Researcher: What surface does this nanobody cover on its target, the UPF0237 protein GXZ25_00305 from a Peptococcaceae bacterium?

The target sequence is MLSQIDPKEPRGSRIIVTVIGPDRVGIIAGVAQVLASNKINILDISQTILQEFLVMIMVADMSGSTVDLLTLKDSLDKKGLDLGVRIEALHEDAFNFMHRI

The starting nanobody is QVQLQESGGGLVQSGGSLRLSCAASRNISDFQLMGWYRQAPGNQRELVASIFSDGRTNYVDSVKGRFTISRDIAENTVYLQMNSLNPEDTAVYYCKGLSIEYLKVYDYWGKGTQVTVSS

In silico complex, binder last:
Amino acid sequence: MLSQIDPKEPRGSRIIVTVIGPDRVGIIAGVAQVLASNKINILDISQTILQEFLVMIMVADMSGSTVDLLTLKDSLDKKGLDLGVRIEALHEDAFNFMHRI
Amino acid sequence: QVQLQESGGGLVQSGGSLRLSCAASRNISDFQLMGWYRQAPGNQRELVASIFSDGRTNYVDSVKGRFTISRDIAENTVYLQMNSLNPEDTAVYYCKGLSIEYLKVYDYWGKGTQVTVSS
Repeated sequence: MLSQIDPKEPRGSRIIVTVIGPDRVGIIAGVAQVLASNKINILDISQTILQEFLVMIMVADMSGSTVDLLTLKDSLDKKGLDLGVRIEALHEDAFNFMHRI
Repeated sequence: QVQLQESGGGLVQSGGSLRLSCAASRNISDFQLMGWYRQAPGNQRELVASIFSDGRTNYVDSVKGRFTISRDIAENTVYLQMNSLNPEDTAVYYCKGLSIEYLKVYDYWGKGTQVTVSS
């Protein structure tokens, strides 16, 4: 394939990581550590505090990932238990499909 | 669009029990968090109990051991079982749902149900 100037669309390589729970020191660092150790690049982070809960949404790129999404979900779930928060991860396409309604 | 409707409030004597229900107009598994808050006259609304999408629960100290939050995904309903009630539990109880949609955070509240505990 002659690659025009079109960048390779990262279909299925982008994931949405969501974090919800009590705001505490080390949440961003803990999640970032899991992603970095698997060579997953964070593209965007946004967060909101609603009453006593932190809600964080990350967009990340798994194109260089050393693990698949199921393995990553397990690692993030364990990190979430350690931090006292709920961490979820979905492919960007699955996330958009589930939340279109 | 999203609607939460509480029920099960009422008048009960101290030491008694009530079970609150919160029926949702959409699948409750779509909420990253659901919970119960309460507001007594003259006070700010305060958290009572919460439940994450994976079923883990959290309680404020004043209700631990007496209140239980649970959910029935098939019925799209979240519950608050309240035991050993005392007059200090008198308040309007509100159901809350929090969802993340299109990379935005949405916070949904019910209209509340009155719980009155007489001495």

Modeller: It covers a largely hydrophobic face of the target's strands, including I20, L50, F53, V55 and I57, with helical F95 and H99 alongside. Polar Q51 and E52 lie in a loop, and charged R86 and E88 on another strand. Numbering is sequential along each chain, with no antibody scheme. All structures and binding effects here are predictions, drawn from scoring modelled interfaces, and none is measured.

Researcher: Take the starting design as the reference. What comes of R to S at position 26 and L to F at 33, both in CDR1, with S to L at 50 in CDR2?

Modeller: That trial ranks far lower. In the reference, binder L33 rests against the target's I20 and F53, binder S50 only grazes F53, and binder R26 has no lasting contact. The variant cannot be placed reliably, so crowding near F53 is only a guess.

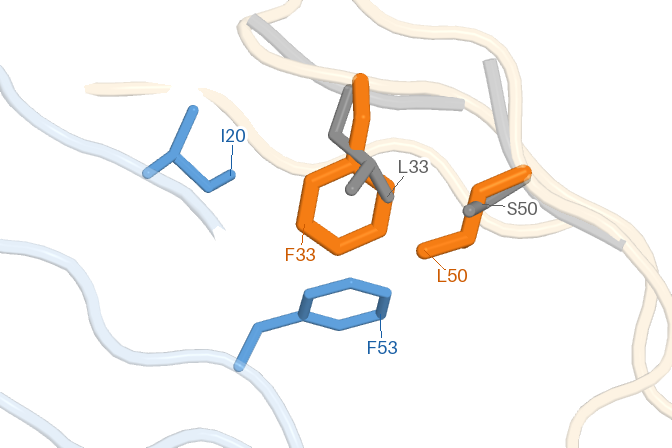
L to F at 33 and S to L at 50, overlaid on the earlier pose near target I20 and F53, with old side chains gray, new ones orange and target residues blue. Dashes in these pictures mark polar contacts in a single prediction; some don't hold up in repeat predictions, and the text doesn't count them.

Researcher: What about L to I at position 98 and E to A at 101, in CDR3?

Modeller: The pair is predicted to bind better and becomes the reference. Binder I98 keeps target L50 and trades V55 for I20, while binder V105 loses L50. Binder A101 touches target H99, as the glutamate did. Isoleucine's branching may suit this hydrophobic patch, but either swap could be responsible.

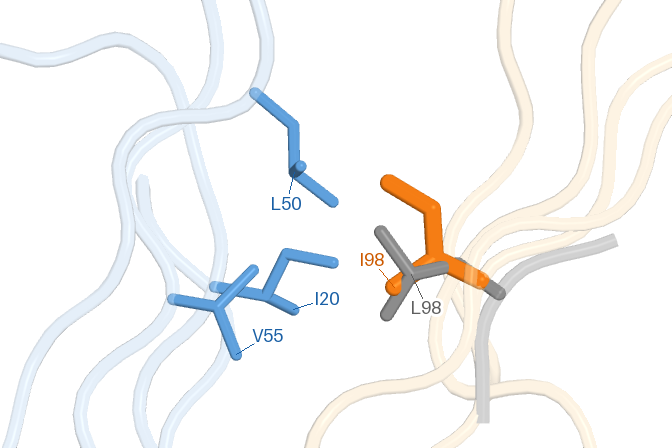
L to I at 98, with target I20, L50 and V55.

Researcher: And S to D at position 53, in CDR2?

Modeller: It scores below the reference. The serine hydrogen-bonds to target R86 and E88. Aspartate forms a salt bridge with R86 but puts a negative charge beside E88, which probably outweighs the gain. The binder's framework residues Y37 and L47 also lose their packing with target E52.

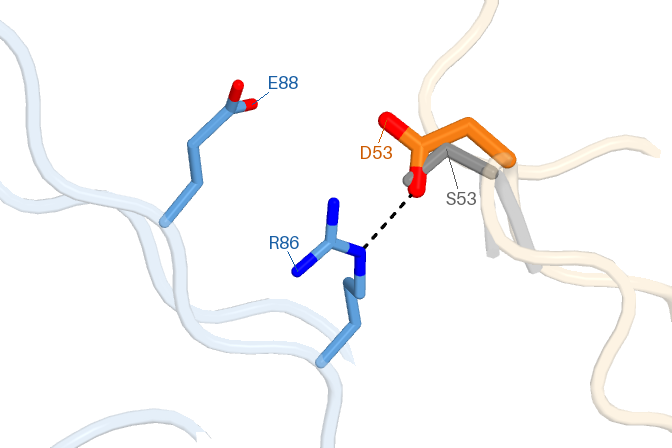
S to D at 53, beside target R86 and E88.

Researcher: How do S to W at position 50 and R to T at 56, in CDR2, fare with K to D at 104 in CDR3?

Modeller: They are predicted to stabilize the complex, and all are carried forward. Where serine only brushed target F53, tryptophan lies against both F53 and P22, and binder Y37 and I98 also gain F53. Threonine gives up the arginine's contacts with target L81 and V85, and aspartate loses the lysine's faint touch on target I57. The new ring is the likeliest contributor, though this trial doesn't isolate it.

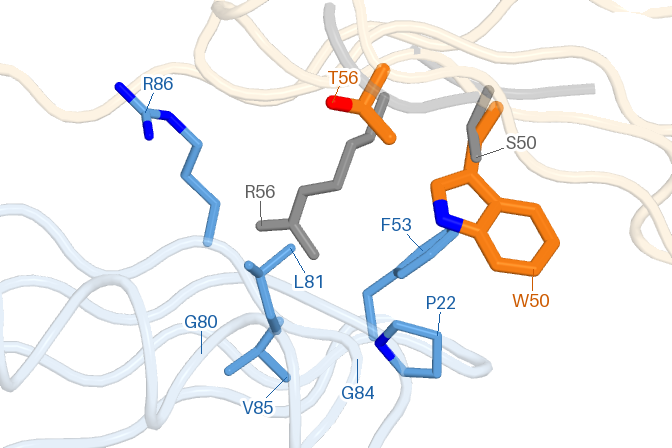
S to W at 50 and R to T at 56, with target P22, F53, L81, V85 and R86.

Researcher: Suppose we make L to W at position 33 in CDR1 and I to Y at 100 in CDR3.

Modeller: Predicted binding is much worse. Binder I100 normally nestles among target T18, V55, I57 and F95, its backbone hydrogen-bonded to H99, while binder L33 meets target I20 and F53. Either ring might be too bulky, but no dependable pose emerges to show it.

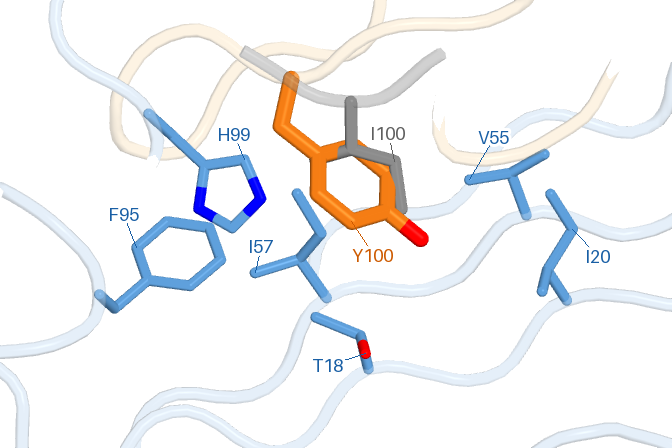
I to Y at 100, among target T18, V55, I57, F95 and H99.

Researcher: What does Y to G at position 102, in CDR3, do?

Modeller: It ranks lower. The tyrosine only skims target H99, R100 and I101, and glycine is just as marginal against target I57 and F95. The contacts explain little; glycine may leave the loop too flexible.

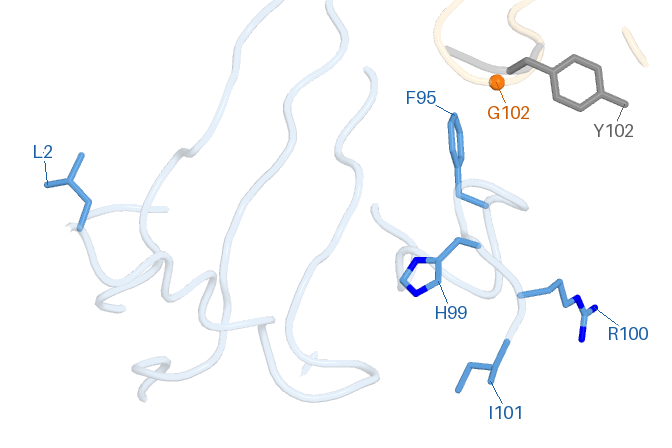
Y to G at 102, near target F95, H99, R100 and I101.

Researcher: How does S to D at position 53 do on the present reference?

Modeller: It is predicted to weaken binding here too. Serine's light contact with target R86 and E88 becomes the same mix of salt bridge and like charge. Binder Y37 gains a hydrogen bond to the backbone of target Q51, but binder K96 loses its bond to Q51, and packing with target E52 again drops away.

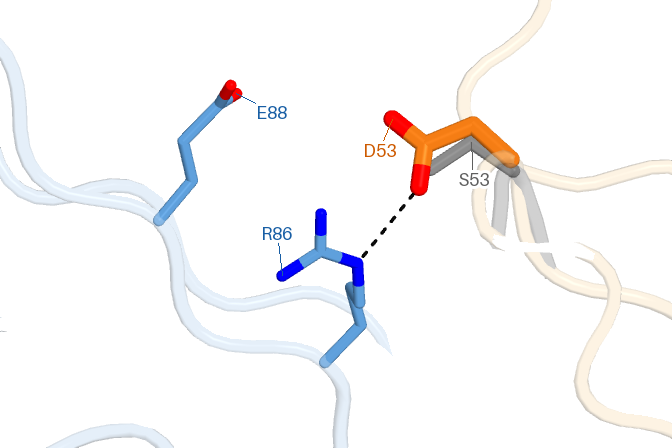
S to D at 53, with target R86 and E88.

Researcher: Consider D to L at position 54 in CDR2, with I to V at 100 in CDR3.

Modeller: Those swaps score far below the reference. Leucine cannot keep binder D54's salt bridge to target R86, and valine offers less hydrophobic surface to target V55, I57 and F95. Either could matter, and the binder's placement is too uncertain to say which.

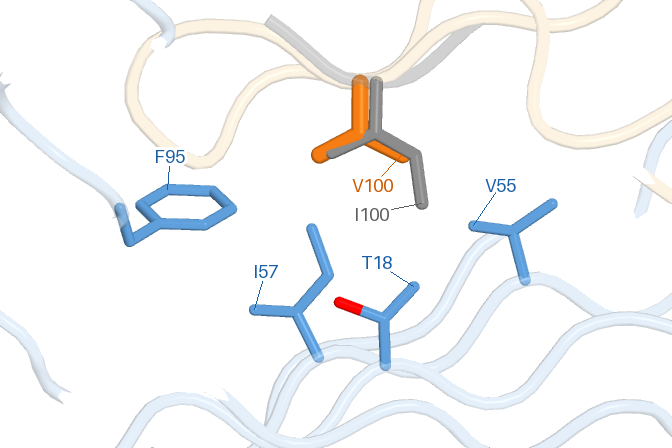
I to V at 100, with target T18, V55, I57 and F95.

Researcher: Within CDR3, what about I to F at position 98, A to V at 101 and L to I at 103?

Modeller: The complex is predicted to be strongly destabilized. In the reference, binder I98 fits against target I20, L50 and F53, binder L103 against target I16 and F95, and binder A101 hardly reaches target H99. All stay hydrophobic, so shape may be the issue, though there is no trustworthy pose to check.

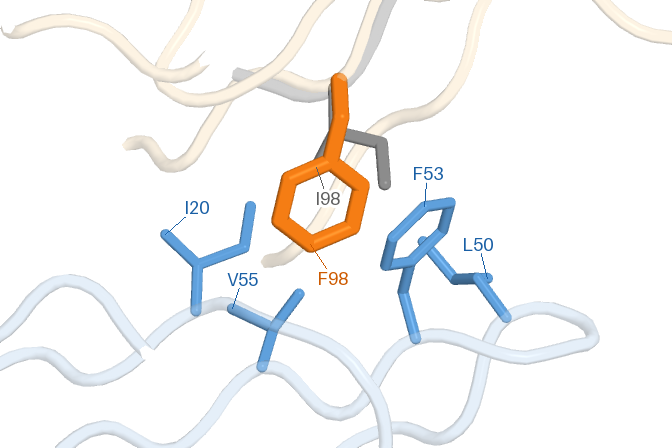
I to F at 98, overlaid on the earlier pose near target I20, L50, F53 and V55.

Researcher: And D to E at position 54 in CDR2, with I to A at 98 and Y to R at 102 in CDR3?

Modeller: This trial ranks much lower. Glutamate lengthens the side chain paired with target R86, alanine removes most of the bulk facing target I20, L50 and F53, and arginine brings positive charge near target R100. These are only possible causes, since the modelled arrangement is unreliable.

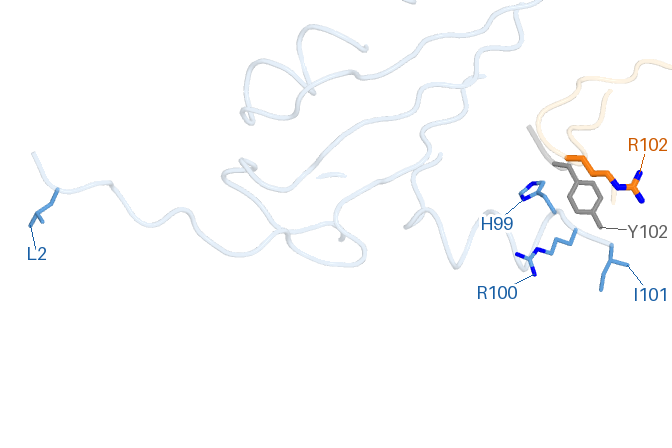
Y to R at 102, near target H99, R100 and I101.

Researcher: What happens with W to S at position 50 alone?

Modeller: It is predicted to bind far worse. Serine loses target P22 and scarcely reaches F53, and binder Y37 loses F53 too. This isolates the tryptophan's value, which plausibly comes from laying a broad ring against proline and phenylalanine.

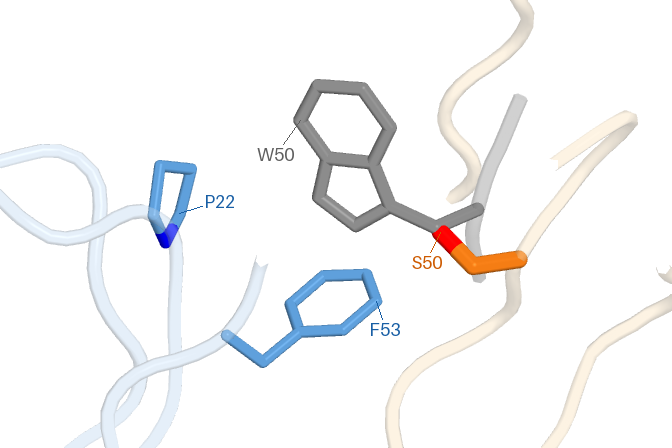
W to S at 50, with target P22 and F53.

Researcher: And T to R at position 56 alone?

Modeller: That scores above the reference and replaces it. Threonine has no steady partner, whereas arginine reaches target L81 and hydrogen-bonds to the backbone of V85. Those contacts apparently outweigh the like charge of nearby target R86. The earlier gain probably came despite the threonine.

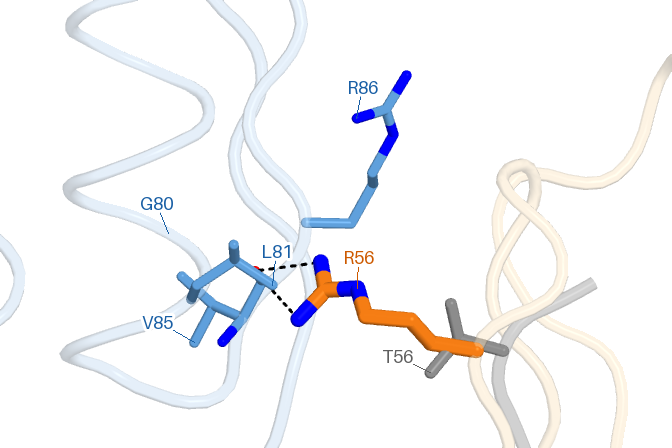
T to R at 56, with target L81, V85 and R86.

Researcher: What is the effect of I to E at position 100, in CDR3?

Modeller: It is predicted to weaken binding greatly. Glutamate keeps target T18 and V55 but loses I57, F95 and the backbone bond to H99. Binder L103 picks up target I57 and binder W109 picks up target Q51, without compensating. A charge in this hydrophobic spot is probably costly.

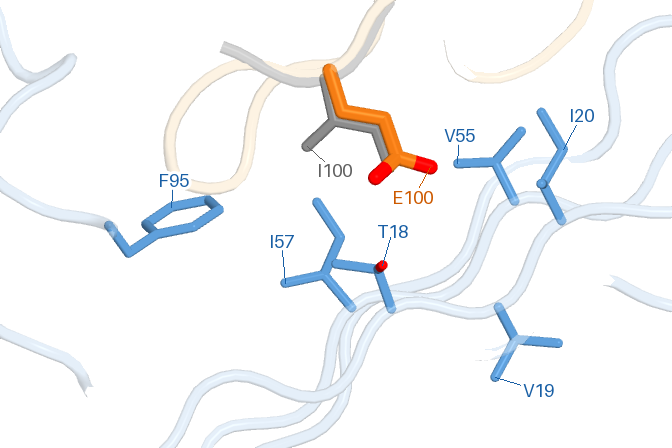
I to E at 100, among target T18, V55, I57 and F95.

Researcher: How about S to W at position 53 in CDR2, with Y to L at 102 in CDR3?

Modeller: Together they rank far lower. Tryptophan replaces serine's hydrogen bonds to target R86 and E88 with packing against them and I20, while binder R56 loses target L81 and V85. Leucine trades tyrosine's contact with target N96 for R100 and a backbone bond to H99. The ring may disturb its CDR2 neighbours, but the swaps aren't separated.

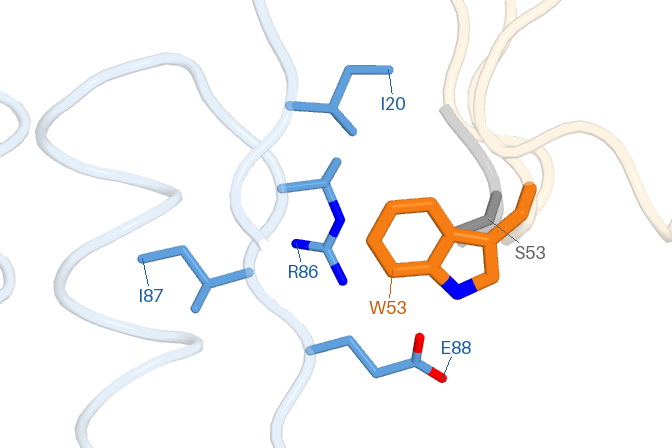
S to W at 53, with target I20, R86 and E88.

Researcher: Take W to K at position 50 and R to W at 56, in CDR2, with V to Q at 105 in CDR3.

Modeller: The variant falls far below the reference in score. It gives up the ring against target P22 and F53, the arginine bonded to target V85, and a hydrophobic partner for target V55. No convincing pose appears, though removing the tryptophan was already costly by itself.

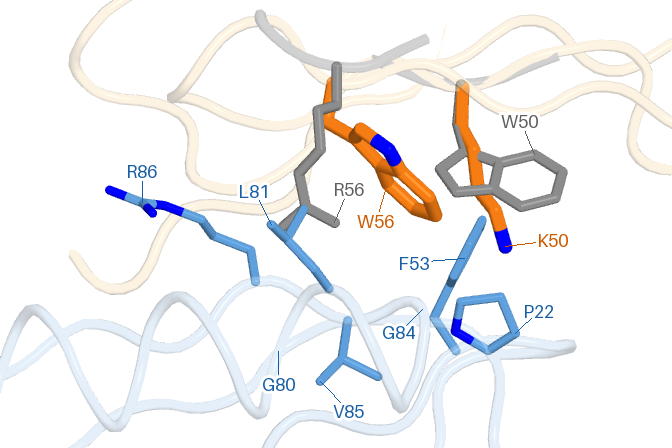
W to K at 50 and R to W at 56, overlaid on the earlier pose near target P22, F53, L81, V85 and R86.

Researcher: What about R to Y at position 56 in CDR2 and I to W at 100 in CDR3?

Modeller: They are predicted to destabilize the complex markedly. Tyrosine loses target L81 and V85 and finds no stable partner. Tryptophan keeps isoleucine's hydrophobic neighbours and adds target I20, but lacks the backbone bond to H99. New contacts form at target L50 and Q51, while binder Y37 loses target E52 and binder Q32 loses I20. The larger ring may shift the binder, though either swap could contribute.

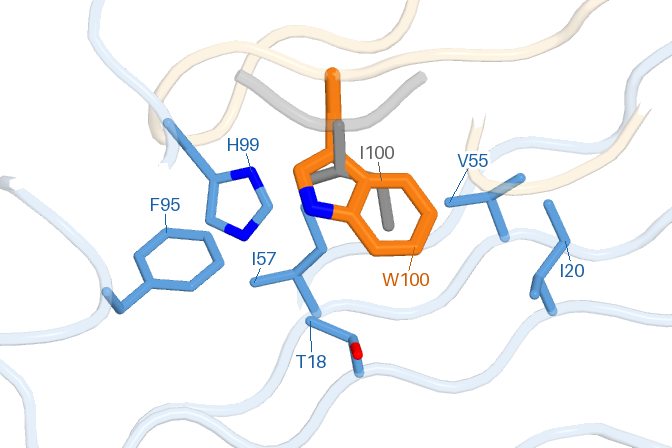
I to W at 100, among target T18, I20, V55, I57, F95 and H99.

Researcher: And I to W at position 98, in CDR3?

Modeller: It ranks lower. Tryptophan meets the same target residues, I20, L50 and F53, but binder Q32 and F52 lose I20 and binder Y37 loses F53. Despite gains at target L50 and H99, its bulk seems to displace neighbouring contacts.

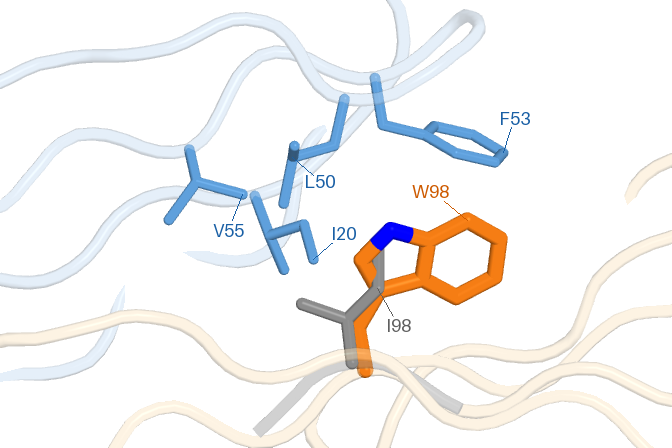
I to W at 98, with target I20, L50, F53 and V55.

Researcher: What follows from W to S at position 50 in CDR2, with I to L at 98 and A to E at 101 in CDR3?

Modeller: Binding is predicted to be far weaker. Serine again loses target P22 and most contact with F53, leucine exchanges F53 for target V55, and glutamate holds no contact where alanine grazed target H99. Losing the tryptophan could account for much of this.

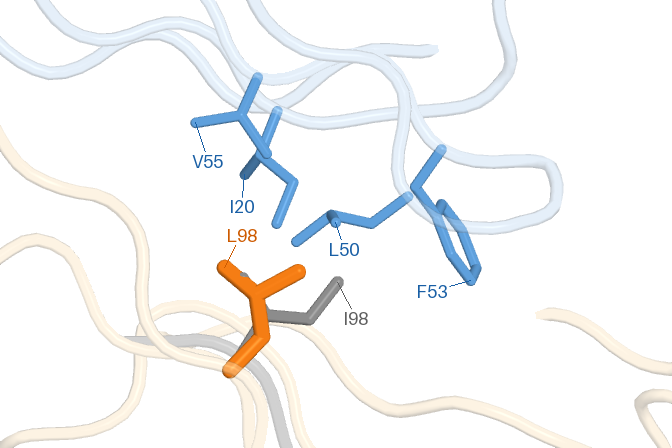
I to L at 98, with target I20, L50, F53 and V55.

Researcher: And W to S at position 50 with Y to G at 102?

Modeller: That scores well below the reference, a large drop. Contact with target P22 disappears, and binder S53 loses its hydrogen bond to target R86. Glycine swaps tyrosine's contact with target N96 for a backbone bond to H99. Each swap was also unfavorable alone on an earlier reference.

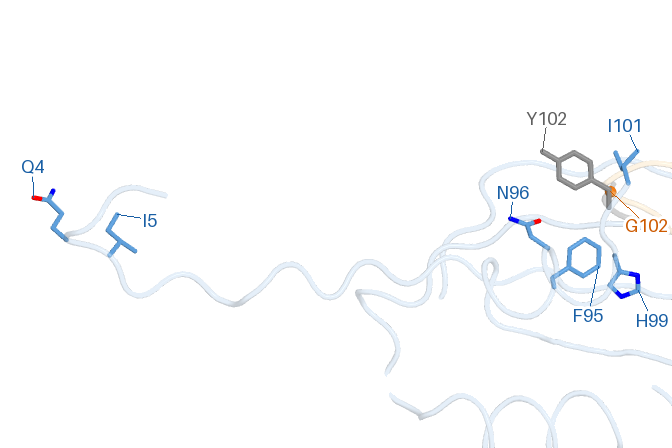
Y to G at 102, near target F95, N96 and H99.

Researcher: Which design comes out best overall?

Modeller: The one carrying S to W at position 50, L to I at 98, E to A at 101 and K to D at 104, with R56 restored. It ranks far higher than the start, and its predicted interface is confident.

Its sequence is QVQLQESGGGLVQSGGSLRLSCAASRNISDFQLMGWYRQAPGNQRELVAWIFSDGRTNYVDSVKGRFTISRDIAENTVYLQMNSLNPEDTAVYYCKGISIAYLDVYDYWGKGTQVTVSS

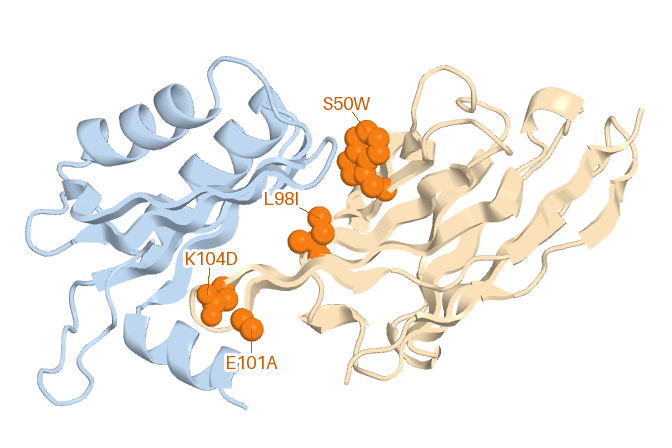
The whole final complex, with the target pale blue, the binder pale orange and side chains that differ from the start as orange spheres.

Researcher: So what does this target want from a binder?

Modeller: The predictions favor tryptophan at binder position 50, against target P22 and F53. They favor medium-sized hydrophobic side chains in CDR3: isoleucine at 98 for target I20, L50 and F53, and at 100 for target T18, V55, I57 and F95. Around target R86 and E88, they favor a small neutral hydrogen-bonder at binder 53, with arginine at 56 reaching target L81 and V85. Binder L33, Y37, F52 and D54 also carry the modelled interface, though none is tested alone.

They disfavor serine at binder 50, aspartate at 53, tryptophan at 98, glutamate at 100 and glycine at 102. Rings at 100 also fare poorly, though only alongside other swaps. An added salt bridge or a larger side chain is worth judging by what its neighbours lose.